A glutamate at the end of a beta strand, between an open face of sheet and the N-terminal helix, marked this site on RraB, the bacterial inhibitor of ribonuclease E. The binder was a nanobody, and both chains are numbered sequentially. Every structure and verdict here comes from computation, and no affinity was measured.

Target: MTQTLNRLRKLQITDDEELKLEYFFYTNTQNKAAQLAAEMEKLHYTVKHGVSAGDKNLFIVTGWTTRMKMSDEIVRKWTNKMCETGYIFDCEFDGWETNPDQDDSE

Starting nanobody: QVQLVESGGGLVQAGGSLRLSCAASGATRSIRLMTWFRQAPGKEREFVAAVRVFRGSTTYLPSVKGRFTISRDNAKNTVYLQMSSLKPEDTAVYYCGGSRLSVAFLAEDPDYWGQGTQVTVSS

The nanobody's R32 in CDR1, and R52 and R55 in CDR2, gathered around that glutamate, the target's E97. CDR3 lay across the sheet. This starting sequence served as the current lead until another design displaced it.

The first design, S102->A + F105->W in CDR3, was expected to hurt. Serine had hydrogen bonded to target E22, whereas alanine only rested against F24. Tryptophan covered the same sheet residues as phenylalanine, so the lost polar anchor was a plausible cause, though the changes were not separated.

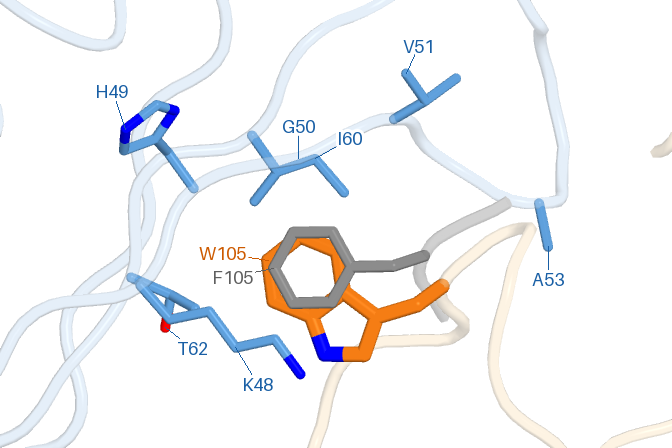
F105->W beside target K48, H49, I60 and T62, with the old side chain gray, the new one orange and the target blue. The close-ups each come from a single predicted structure, whose polar contacts are dashed; the text counts only contacts that most of the models share.

L106->I was computed to be neutral. Isoleucine kept leucine's main-chain hydrogen bond to target V51 and its packing with V51, A53 and K56, suggesting that branching mattered little here. Leucine stayed.

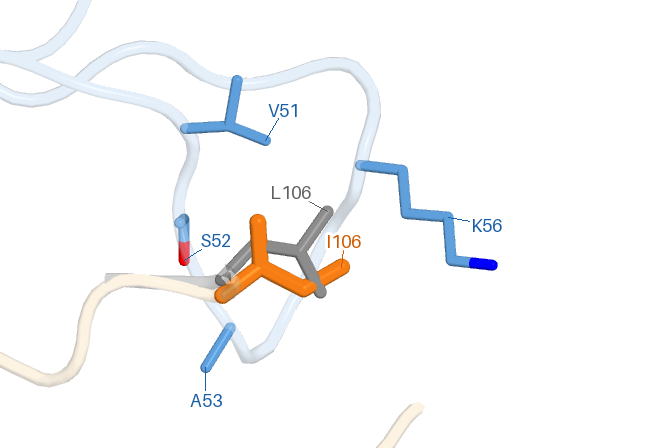
L106->I with target V51, A53 and K56.

G56->P + F105->H was expected to hurt badly, and no reliable pose emerged. The CDR2 glycine had only grazed target E97, but proline could have strained the loop. Histidine also put a polar ring where phenylalanine had lain over target G50 and I60.

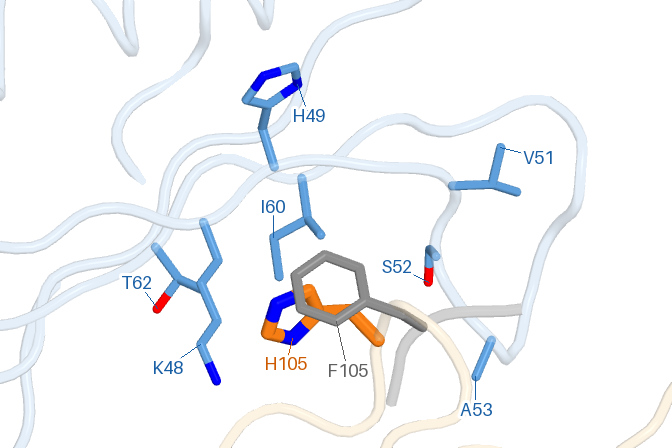
F105->H near target K48, H49, I60 and T62.

R32->H + L101->N was computed to be unfavorable. Histidine reached target W64 and hydrogen bonded to N99, but gave up arginine's salt bridge to E97 and its bond to the T98 backbone. Asparagine in CDR3 stayed as peripheral as leucine, which made position 32 the likelier culprit.

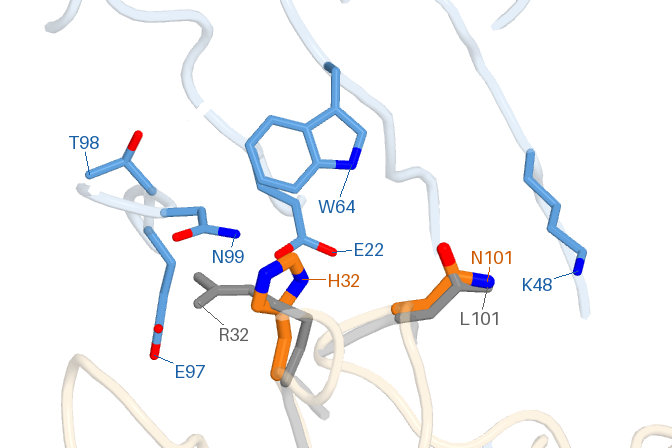
R32->H + L101->N with target E22, K48, W64, E97 and N99.

On its own, F54->E was computed to be strongly unfavorable. The CDR2 ring had nestled against T4, R7 and L8 of the target helix and the loop residue P100. Glutamate retained only the main-chain bond to R7. Despite that arginine's positive charge, the patch seemed to want nonpolar surface.

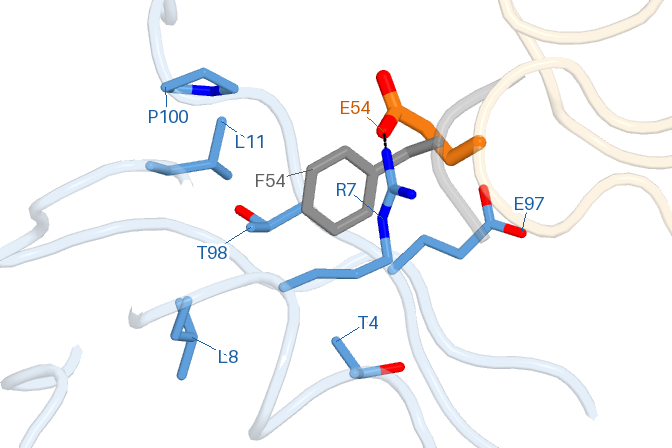
F54->E among target T4, R7, L8 and P100.

R55->K + F105->I was expected to hurt. Lysine preserved the charge but lost the hydrogen bonds to target W96 and E97, while the nanobody's neighboring F54 slipped off T4 and L8. Isoleucine no longer reached target T62, so both loops had given something up.

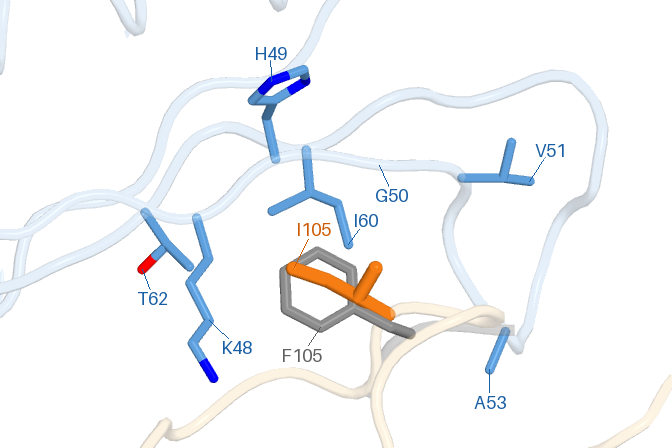
F105->I against target K48, G50, I60 and T62.

With R55->F + L106->M, no real change was expected. Phenylalanine lost the hydrogen bond to target W96 but kept the main-chain bond to E97 and packed against T4, R7 and W96, perhaps in compensation. Methionine held leucine's contacts and added target S52. Neither change was carried forward.

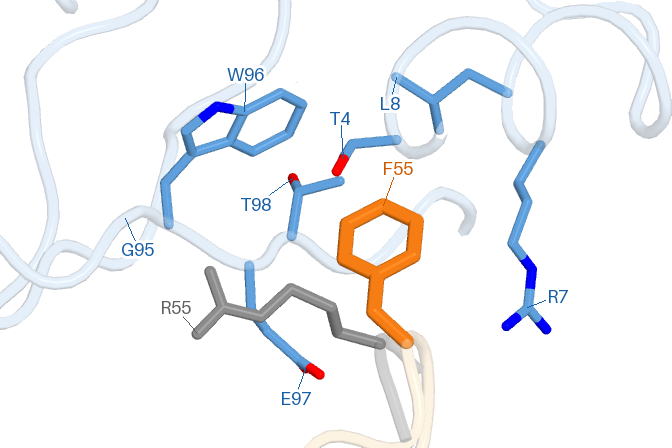
R55->F beside target T4, R7, W96 and E97.

R52->H + S102->K was computed to be very unfavorable, leaving no dependable model of the complex. Arginine had stretched over target F24 to pair with D94, a reach histidine lacks. Lysine might have suited the charge of target E22, but was probably too long for serine's place.

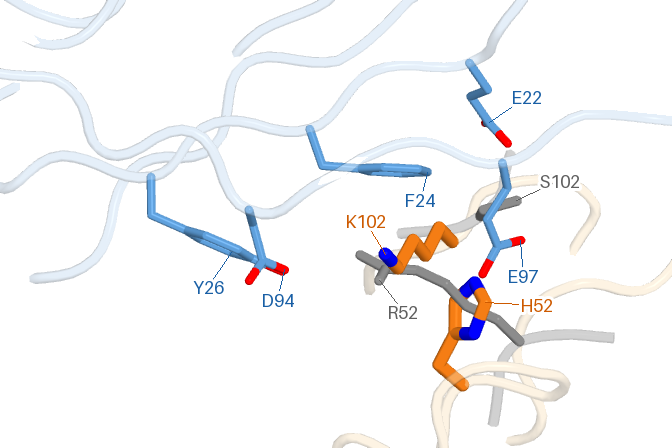
R52->H + S102->K with target E22, F24, D94 and E97.

A104->G removed only a methyl group from CDR3, yet was expected to hurt severely. The main-chain bond to target A53 survived, although the nanobody's R55 lost its bond to W96. The contacts hardly explained so large a drop; glycine may have loosened the loop.

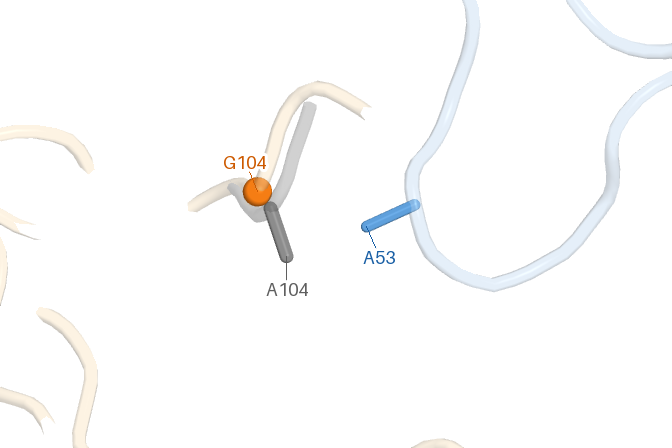
A104->G next to target A53.

L101->F + V103->I came out as unfavorable in the computation. Phenylalanine gained packing on target K48, while isoleucine touched Y26 and lost T62. Valine had sat among target F24, I60 and T62, and the extra carbon may have disturbed that fit.

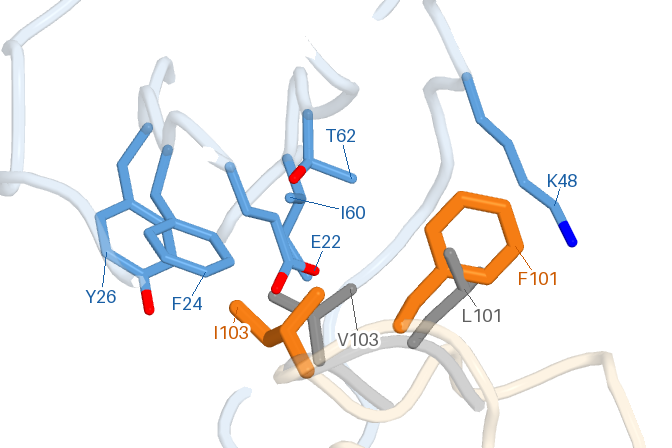
L101->F + V103->I with target F24, Y26, K48, I60 and T62.

L101->R was expected to help, and this design became the current lead. Leucine had only brushed target E22 and K48. Arginine lay close to K48, a like charge, and formed no salt bridge, so the contacts did not account for the gain. Longer-range attraction to the acidic target was one possibility.

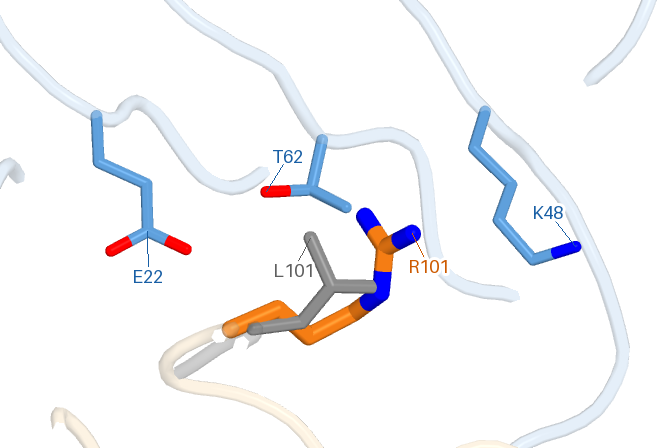
L101->R near target E22, K48 and T62.

Against this lead, F54->L + F105->L was computed to be unfavorable. Leucine at 54 lost the packing on the target helix and P100, and leucine at 105 lost H49 and T62. Hydrophobicity alone apparently could not replace the breadth of a ring in at least one of these places.

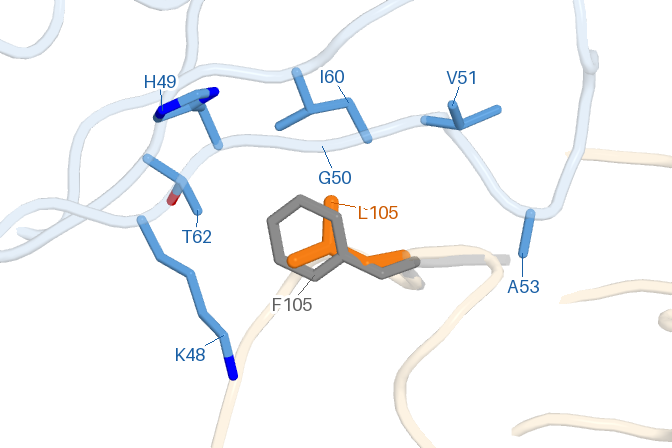
F105->L over target K48, G50, I60 and T62.

S102->N was expected to hurt greatly. Asparagine still hydrogen bonded to target E22 and packed on F24, but elsewhere the nanobody's R32, F54 and R55 lost contacts with N99, P100 and W96, respectively. The larger side chain may have nudged the other loops out of position.

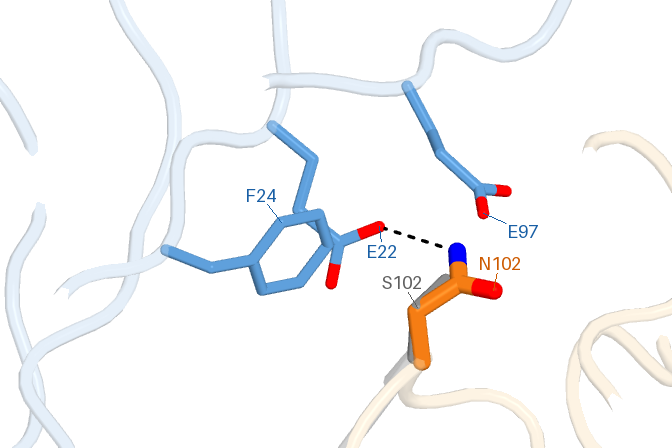
S102->N with target E22, F24 and E97.

For R101->I + V103->L, the computed result was strongly unfavorable, with no trustworthy pose. The design removed the recently gained arginine and again enlarged the valine that faced target F24, I60 and T62. Crowding there was plausible but unproven.

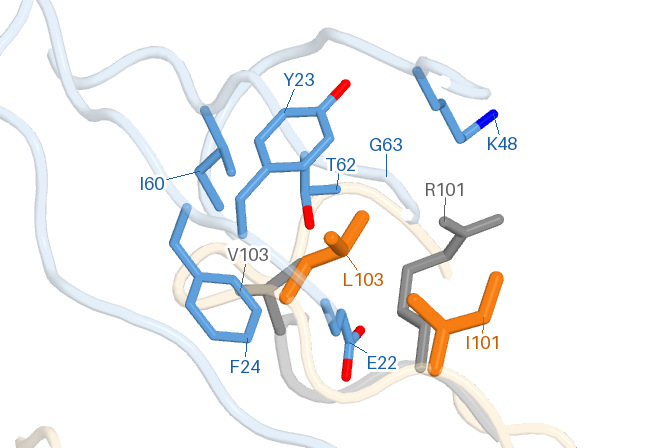
R101->I + V103->L laid onto the earlier design's pose, near target E22, F24, K48, I60 and T62.

R32->D was expected to hurt heavily, and the nanobody could not be placed with confidence. An acid now stood where arginine had paired with target E97, presumably turning attraction into repulsion.

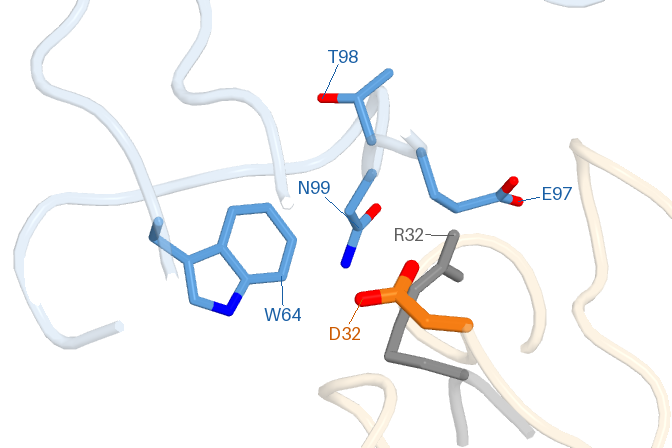
R32->D with target W64, E97, T98 and N99.

F105->G + L106->D was computed to be highly unfavorable and also gave no convincing pose. Glycine stripped the ring from the target sheet, and aspartate brought charge to leucine's spot against V51 and A53. Together they removed much of CDR3's nonpolar surface.

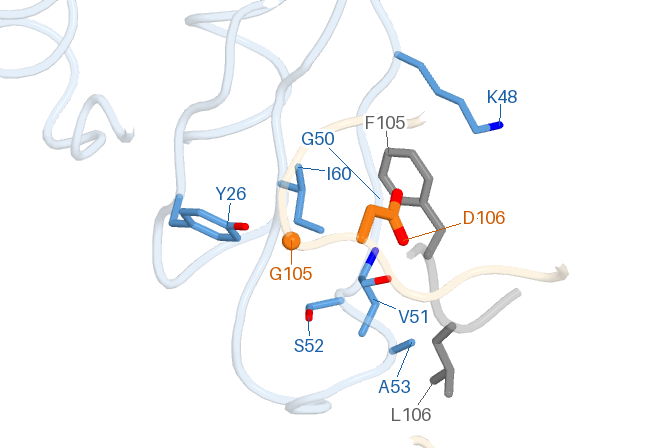
F105->G + L106->D laid onto the earlier design's pose, beside target K48, G50, V51, A53 and I60.

R29->Y + T59->I was computed to be favorable, and both changes joined R101 in the current lead. Tyrosine in CDR1 gave up a salt bridge to target D101 and found no lasting partner. Isoleucine in CDR2 just grazed target Y26, which threonine had not, and the nanobody's R55 gained packing on W96. These small shifts did not clearly explain the gain or show which change produced it.

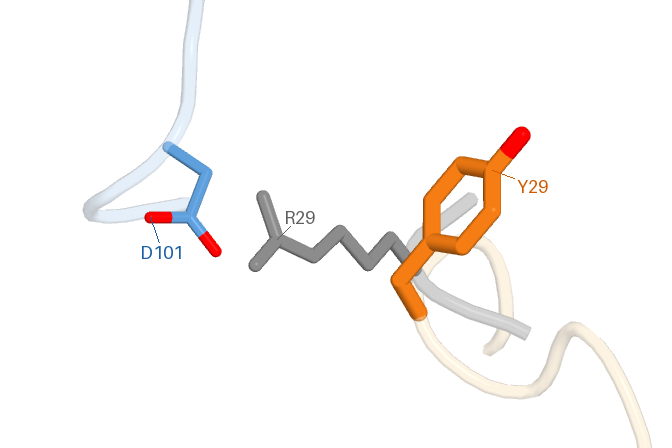
R29->Y with target D101.

R32->L was expected to hurt. Leucine packed on target W64 and N99 but could bond to neither E97 nor T98, and the nanobody's F54 and R55 also lost hydrogen bonds. As with histidine, new packing seemed a poor trade for the salt bridge.

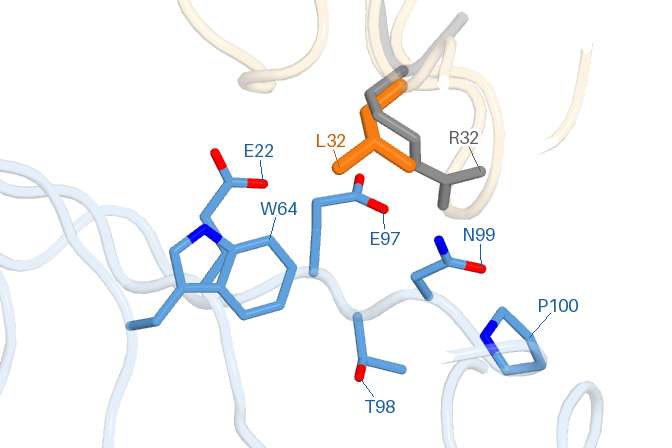
R32->L among target W64, E97, T98 and N99.

R55->L was computed to be unfavorable by a wide margin. Arginine had packed against and hydrogen bonded to target T4, W96 and E97. Leucine touched only F24 and E97, and the nanobody's R32 lost its salt bridge as well. Since phenylalanine had been tolerated in a paired design, a large side chain with a flat end may have mattered more than charge.

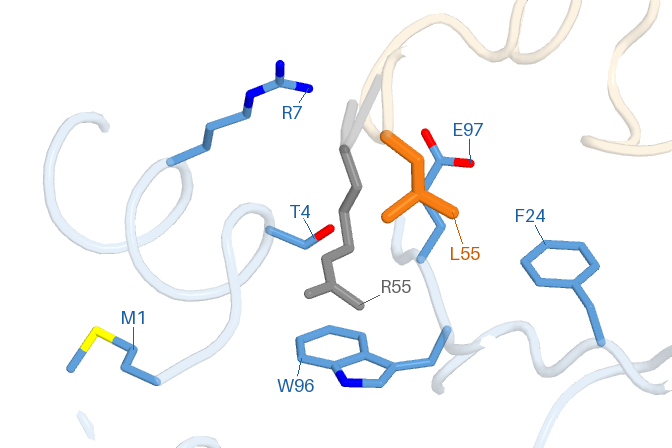
R55->L with target T4, F24, W96 and E97.

The best design overall carried R29->Y + T59->I + L101->R. It was expected to bind better than the start, and its interface was predicted with confidence.

Final nanobody: QVQLVESGGGLVQAGGSLRLSCAASGATYSIRLMTWFRQAPGKEREFVAAVRVFRGSTIYLPSVKGRFTISRDNAKNTVYLQMSSLKPEDTAVYYCGGSRRSVAFLAEDPDYWGQGTQVTVSS

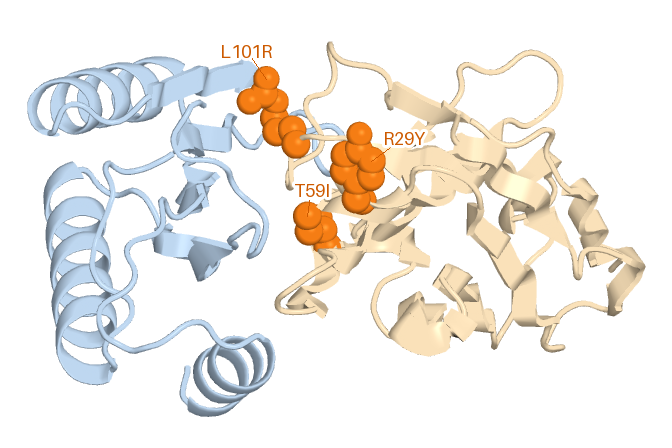
The final complex, with the target pale blue, the nanobody pale orange and the side chains that differ from the start as orange spheres.

The predictions favored a binder that met the target's acidic strand with long arginines: R32 paired with E97, R52 reaching D94, and R55 lying along W96 and E97, where phenylalanine was a possible substitute. Against the target helix they favored the aromatic F54. In CDR3 they favored a small, polar S102 at target E22, alanine at 104, compact V103 and aromatic F105 on the sheet, and a nonpolar residue at 106 beside target V51. The nanobody's F47 against target A53 and G54, and its E108 paired with K48, persisted but were never varied.

The computed gains came at the rim, from arginine at 101 and the paired changes at 29 and 59. The predictions argued against acids at 32 or 54, leucine at 32 or 55, a bulkier residue at 102 and glycine at 104. Less directly, through paired changes, they also discouraged enlarging V103 or replacing the ring of F105.